Researcher: The target is bacterial pyridoxine 5'-phosphate synthase: MIRLGVNLDHVATVRNARGEAYPNPVQAALLAELGGADNITCHLREDRRHIKDRDVELLKEQINVPLNFEMAITDEMVAIAKRVKPHAVTLVPEKRQELTTEGGLDPNHYQNLQKVISDLKEHDMLVSLFVEADERVIEQTKQLGADAIEIHTGNFCHEMDAARSSQRQWELVKPLMESAKQAHEMGLQVHFGHGLHYSNAHWMQAIPFCEEANIGHAIISRAIYVGLESAVREMKSLLNDSRFAPRLKGLD

The starting design is a 66-residue minibinder: MKKISKKDAELLAFAIKGATGKYSKEVKSILKNAENYSKREIRRKIKKATRDKDDRVLLYLKFFLS

This is the structural model for those sequences.
Amino acid sequence: MIRLGVNLDHVATVRNARGEAYPNPVQAALLAELGGADNITCHLREDRRHIKDRDVELLKEQINVPLNFEMAITDEMVAIAKRVKPHAVTLVPEKRQELTTEGGLDPNHYQNLQKVISDLKEHDMLVSLFVEADERVIEQTKQLGADAIEIHTGNFCHEMDAARSSQRQWELVKPLMESAKQAHEMGLQVHFGHGLHYSNAHWMQAIPFCEEANIGHAIISRAIYVGLESAVREMKSLLNDSRFAPRLKGLD
Amino acid sequence: MKKISKKDAELLAFAIKGATGKYSKEVKSILKNAENYSKREIRRKIKKATRDKDDRVLLYLKFFLS
């Protein structure tokens, strides 16, 4: 079974657009749980563009599933994580110079990354790195002491949305299978995120040992039309119901 | 006669383990010795060993062994 992490950042985006109290990220989280979310994810950016400090505190206090806290690698964010004590931290880039070519965290950008990871783990947090599907970066993630890896699916999703044949689709999946194999054999939990939506998320069922998918914008967008509980339930089904599993017409 | 590469055979073995939740010694042996068989022969042997009832296994066989 693939776990679903629901990122609620864009609930906070809508709230912040007018400075109102609604939509409320905590209320949204509880509806996401009813829909089958296995964790709630939020990203406290340095600029507080979406999620605010108070949102993180209330989410930690009131949700009934693990909180996954996405953060930049800064002293401020480490201090907040230690105070809030989320179940998991996902280290993400926020600035352009922190990115690899394909949009993940560049571990070589940071001199203190191993120390940050060790410190967070000593405070009983599971640590994940959001990185590109690259053999060297995956190895570095393990060497730095991370517990999990979230492999960036942005290019995969973009190319998959344009793919017109099963052969092309499977050519796009195969590198993700190779990355999952490497990460799993090194003892990392294997997660995927970025760009997954209702027309491509079922491809995660094709990746062996895919343990979790982290999805935000597509779920919040769908919720405008069908409600958040239903949007989460639909996505959980796309990830796990064998009726939605990818098919191979034309590959004989 | 088409043959599967060693790298692809290892990836296929990994995928089957992920799909079935266990690692058959028979499947492992077939794929370790993949250079001795055509893709068609490997597909037949794995279908027999897994009783060809797992939809994900059938999916992987079609992708790697077509």

Where do they meet?

Modeller: On target helices and loops; every residue numbered above 66 here is the target's. On binder helix 1, L11 and F14 cover a patch around M177, K181, P208 and F209, while K7 and D8 form salt bridges with E178 and K174. On helix 4, L59 meets L248, Y60 meets M177 and A206, and F63 lies against W170 and L248. All structures and changes in binding here are computed predictions, not measurements.

Researcher: True or false: F14->L + F63->V makes a weaker binder.

Modeller: True, it is predicted to be far weaker. F14 spans A180, K181, H184, P208 and F209, whereas leucine reaches only F209. V63 keeps W170 but loses L248, and the pose shifts. The smaller side chains probably leave too much surface uncovered.

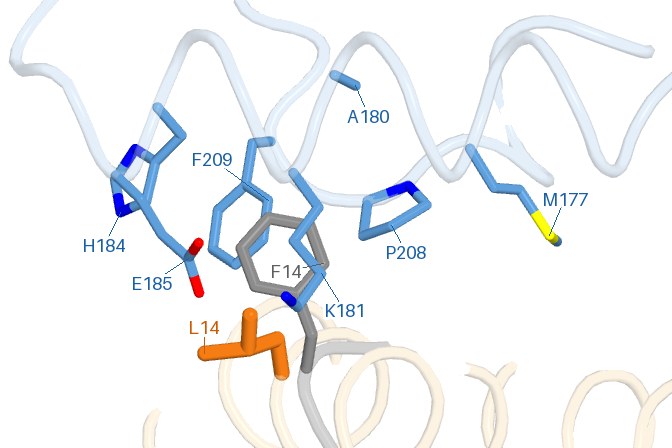
F14->L, with the old side chain gray, the new one orange, and target residues including K181, H184 and F209 blue. Throughout, dashed lines are the polar contacts of just the one model drawn; the discussion ignores those that don't recur across predictions.

Researcher: Does L11->A + F14->T + A15->G + F63->Y compromise binding relative to the start?

Modeller: Yes, severely in the prediction, and the binder has no reliable placement. Three helix 1 side chains shrink together, which plausibly undoes the packing around M177 and P208, though Y63 may contribute too.

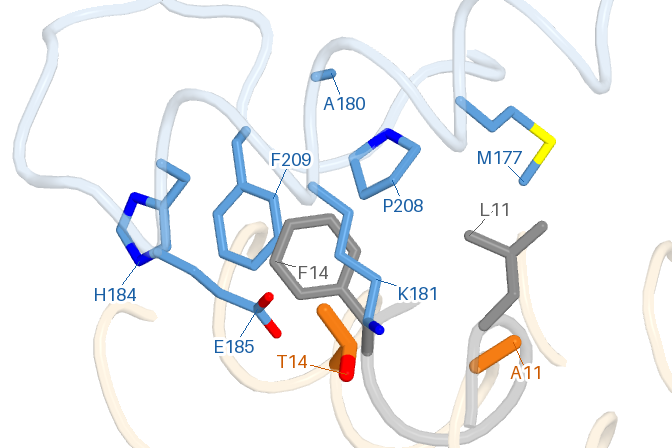
F14->T + L11->A near target M177, K181 and P208.

Researcher: Does the design bind better with Y60->M + K62->N?

Modeller: No, it is expected to bind far worse. Y60 packs against M177 and A206 and hydrogen-bonds to the A206 backbone, while K62 pairs with D252. Neither replacement holds a steady contact, presumably for want of the ring, hydroxyl and charge.

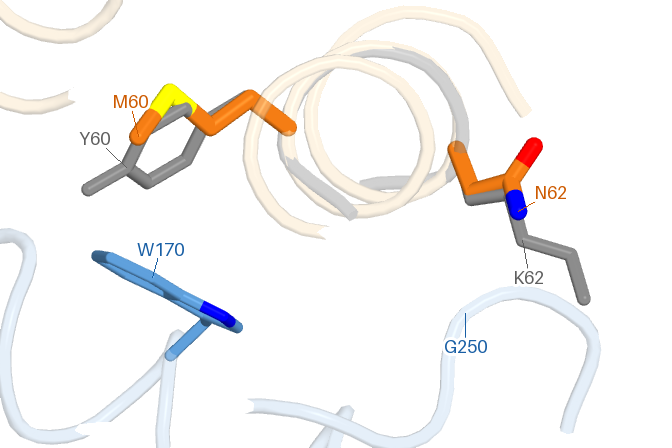
Y60->M + K62->N near target W170 and G250, with the old binder overlaid on the new pose.

Researcher: True or false: K17->R + F63->L weakens binding.

Modeller: True, predicted binding weakens. On helix 1, R17 rests against F209 as lysine does, but L63 keeps only W170 and loses L248. That points toward the missing ring, although this step doesn't separate the mutations.

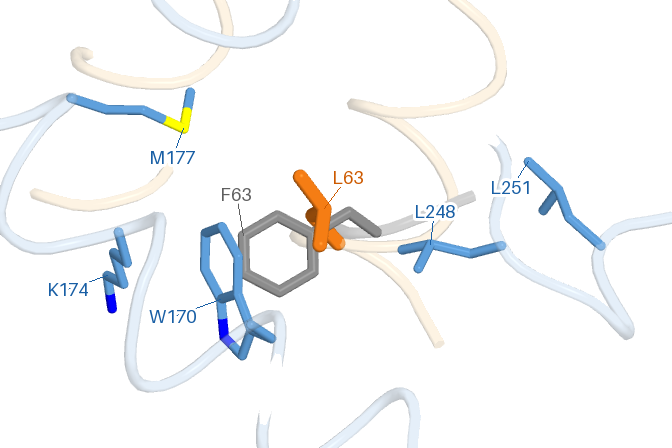
F63->L near target W170, K174 and L248.

Researcher: Does E10->P + A15->V compromise binding?

Modeller: Yes, as modelled it does. Position 10 only grazes K181 either way, and V15 adds M177 to its P208 contact. Elsewhere, F63 gains E171 and S66 loses its hydrogen bond to the L251 backbone. These contacts don't clearly explain the decline; proline may strain helix 1.

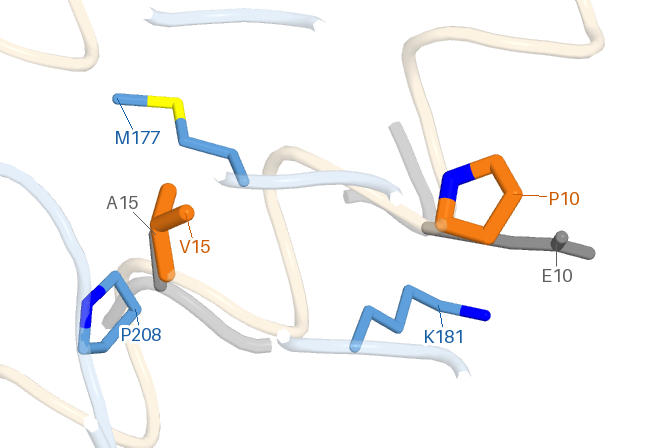
A15->V + E10->P near target M177, K181 and P208.

Researcher: Is binding better with F14->Y + L59->F?

Modeller: No, the prediction is far worse. Y14 loses A180, and S66 again loses its bond to L251, although F59 adds A206 and P246. The hydroxyl may fit poorly, or the ring at 59 may crowd the target loop. Touching more residues needn't mean fitting better.

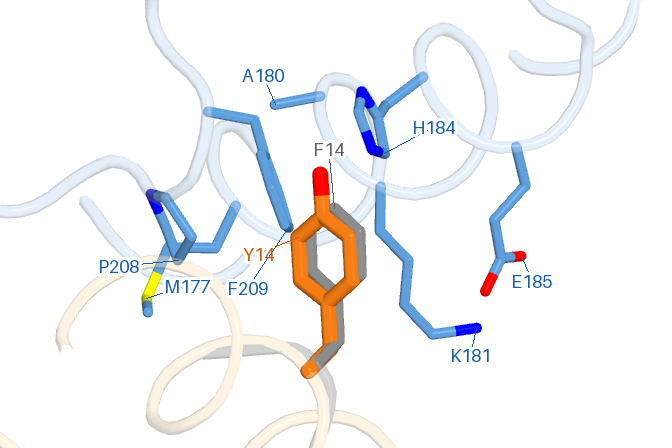
F14->Y near target A180, H184 and F209.

Researcher: True or false: D55->I + L59->I makes a weaker binder.

Modeller: False, it is predicted to be stronger, and both mutations carry forward in the best design so far. On helix 4, D55 has no stable partner, whereas I55 lies against R247. I59 trades L248 for W170, R247 and L251. Nonpolar packing along this loop seems to outweigh losses that include the K62 salt bridge to D252.

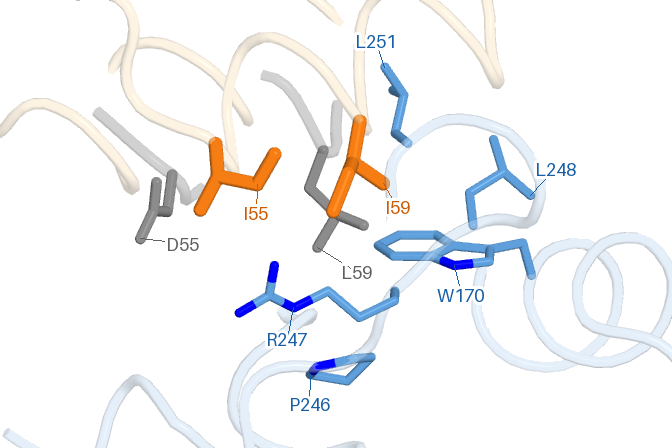
L59->I + D55->I near target W170, R247 and L251.

Researcher: Does L11->A + K17->V + L58->F + I59->K compromise binding relative to that design?

Modeller: Yes, predicted binding falls sharply, with no trustworthy pose to inspect. Alanine probably cannot replace L11 across K174, M177, E178 and K181, and lysine at 59 would bring positive charge near R247. Neither explanation is isolated.

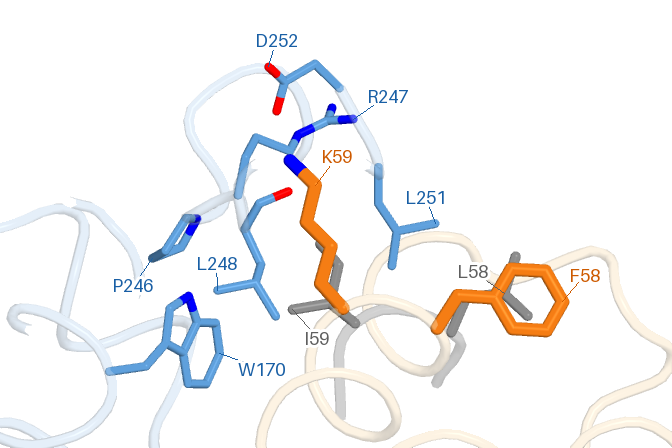
I59->K + L58->F near target W170, R247 and L251, with the variant overlaid on the earlier pose.

Researcher: Does it bind better with E10->Y + K17->Y?

Modeller: No, it is computed to bind far worse, and its placement becomes uncertain. Beforehand, E10 merely brushes K181 and K17 leans on F209. Such modest contacts don't explain so large a drop, though two new rings might crowd helix 1.

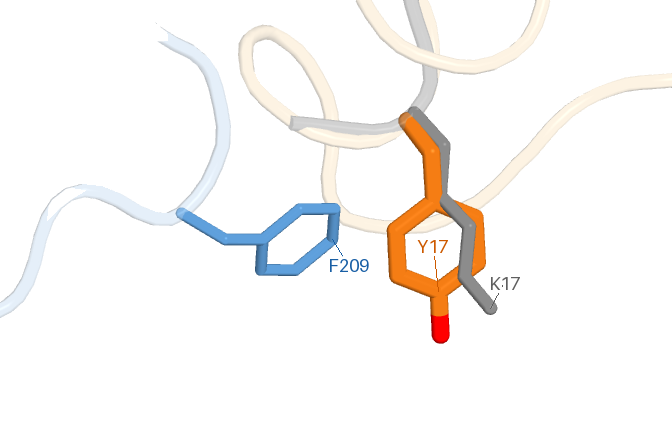
K17->Y beside target F209, with the variant overlaid on the earlier pose.

Researcher: True or false: R40->K + I59->Q + K62->W + S66->G weakens binding.

Modeller: False, modelled binding strengthens, and all four mutations join the best design so far. Q59 keeps R247, trades W170 and L251 for L248, and hydrogen-bonds to the backbones of P246 and L248. Where K62 touches L248 and L251, W62 spans S166, Q167 and L248. On binder helix 3, K39 now hydrogen-bonds to Q167, and R43 to the K249 backbone.

Position 40 has no steady contact either way, and the terminal G66 only skims Q167. The likeliest contributors are therefore an amide that satisfies exposed loop backbone and a broad ring that bridges helix and loop.

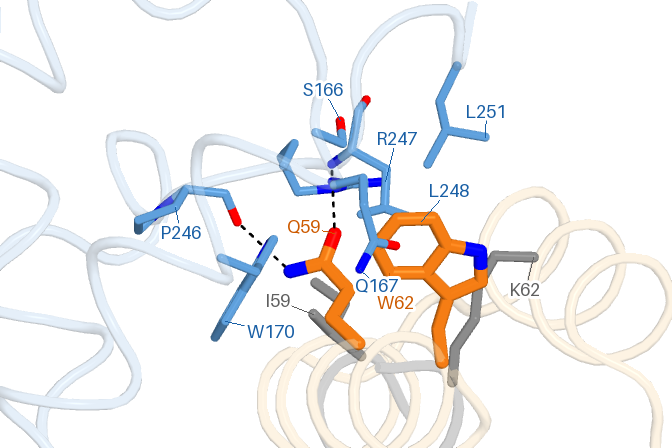
I59->Q + K62->W near target Q167, P246 and L248.

Researcher: Does R43->M + F63->E compromise this new design?

Modeller: Yes, the predicted loss is large. M43 touches L248 but gives up L251 and the bond to K249. F63 now covers Q167, W170, E171 and K174, of which glutamate retains only W170. A negative charge near E171 may add to the cost.

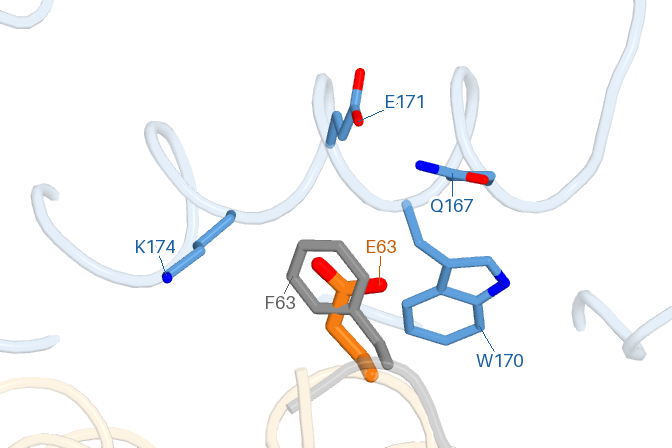
F63->E near target Q167, W170, E171 and K174.

Researcher: Is binding better with F14->E + K39->Q + I46->N + F63->M?

Modeller: No, it is expected to be far worse, and no dependable pose emerges. Both phenylalanine rings go, as does the lysine bonded to Q167. On helix 3, I46, which nestles against L248 and L251, turns polar. Lost hydrophobic packing is a likely cause.

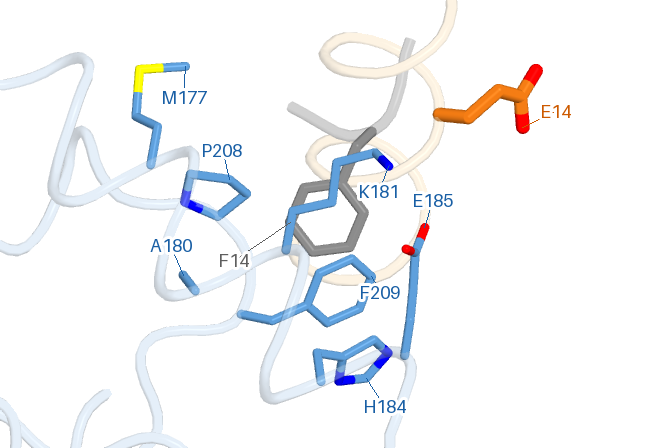
F14->E near target K181, H184 and F209, with the variant overlaid on the earlier pose.

Researcher: True or false: A15->V + R43->L + Y60->V + G66->S makes a weaker binder.

Modeller: True, it is predicted to be weaker. V15 still touches P208, and position 66 has little contact to lose. V60 keeps W170 but loses M177 and A206, hydrogen bond included. L43 reaches L248 and L251 without bonding to K249, while I46 loses both those leucines. Nonpolar replacements apparently don't make up for the bonds to the backbone.

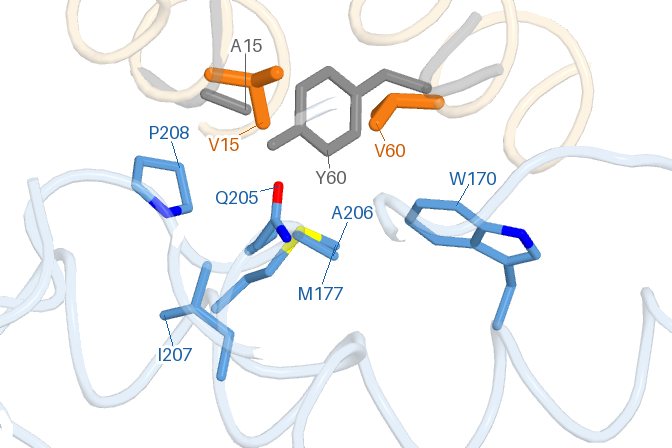
Y60->V + A15->V near target W170, M177, A206 and P208.

Researcher: Does R43->L + Y60->I + W62->G + F63->G compromise binding?

Modeller: Yes, computed binding is far poorer, and the pose is unresolved. Helix 4 loses three rings that cover the surface around Q167, W170 and M177, and neither L43 nor I60 has a hydrogen-bonding side chain. Adjacent glycines may also loosen the helix.

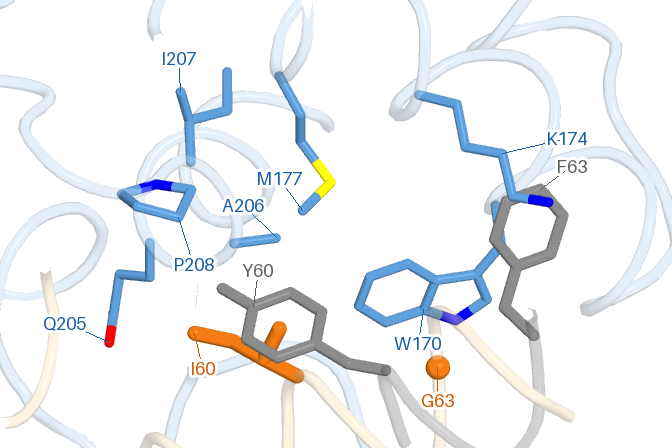
Y60->I + F63->G near target W170, M177 and A206, with the variant overlaid on the earlier pose.

Researcher: Does it bind better with G21->N + I55->D + Q59->P + W62->K?

Modeller: No, far worse by prediction. Loop position 21 has no lasting contact in either form. D55 loses R247, P59 touches W170 instead of bonding to the loop backbone, and K62 no longer reaches S166 or Q167. The K39 and R43 hydrogen bonds vanish too. This step undoes earlier gains, and proline probably distorts helix 4.

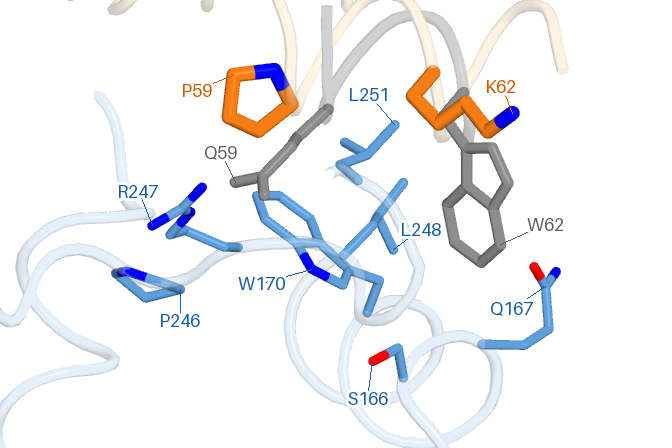
Q59->P + W62->K near target Q167, W170, P246 and L248.

Researcher: True or false: E10->Y + L11->I + I46->K + F63->Y weakens binding.

Modeller: True, predicted binding is much weaker, with no credible pose. Lysine would put a charge where I46 meets L248 and L251, and even the conservative changes at 11 and 63 could disturb the fit around K174. Their shares can't be separated.

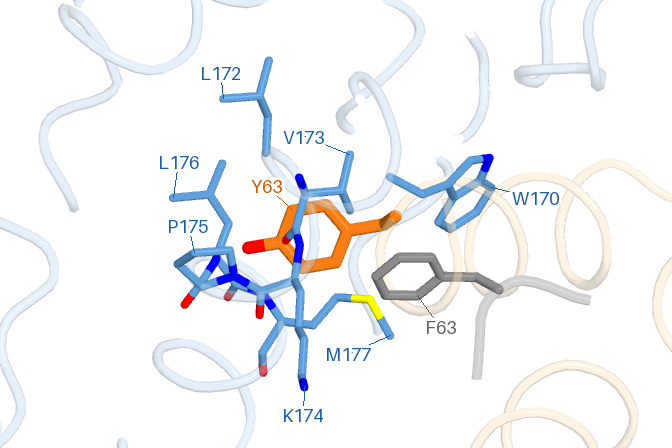
F63->Y near target W170, K174 and M177, with the variant overlaid on the earlier pose.

Researcher: Which design is best overall?

Modeller: The one carrying R40->K + D55->I + L59->Q + K62->W + S66->G relative to the start. It is predicted to bind far better than the starting design, with a confidently modelled interface.

Its sequence is: MKKISKKDAELLAFAIKGATGKYSKEVKSILKNAENYSKKEIRRKIKKATRDKDIRVLQYLWFFLG

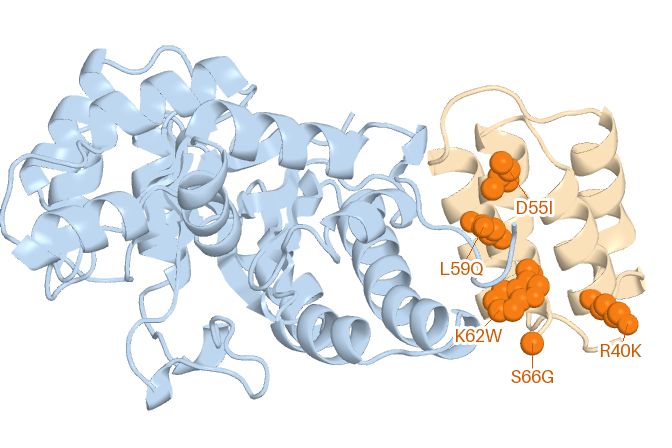
The whole final complex, with the target pale blue, the binder pale orange, and side chains that differ from the start as orange spheres.

Researcher: What does this target want from a binder?

Modeller: The predictions favor a hydrophobic, largely aromatic core: L11 against M177, F14 between H184, P208 and F209, Y60 by M177 and bonded to the A206 backbone, F63 on W170, and W62 bridging Q167 and L248. Along the target loop from P246 to L251, they favor nonpolar packing from I46 and I55, plus side chains that hydrogen-bond to its backbone, as Q59 and R43 do. D8 and K39 supply polar partners for K174 and Q167.

They disfavor shrinking the core side chains, adding charge at 14, 46 or 63, and putting proline or glycine within the contacting helices. Even tyrosine at 14 or 63 appears only in poorer designs. Because every step combines mutations, these preferences for individual positions remain inferences.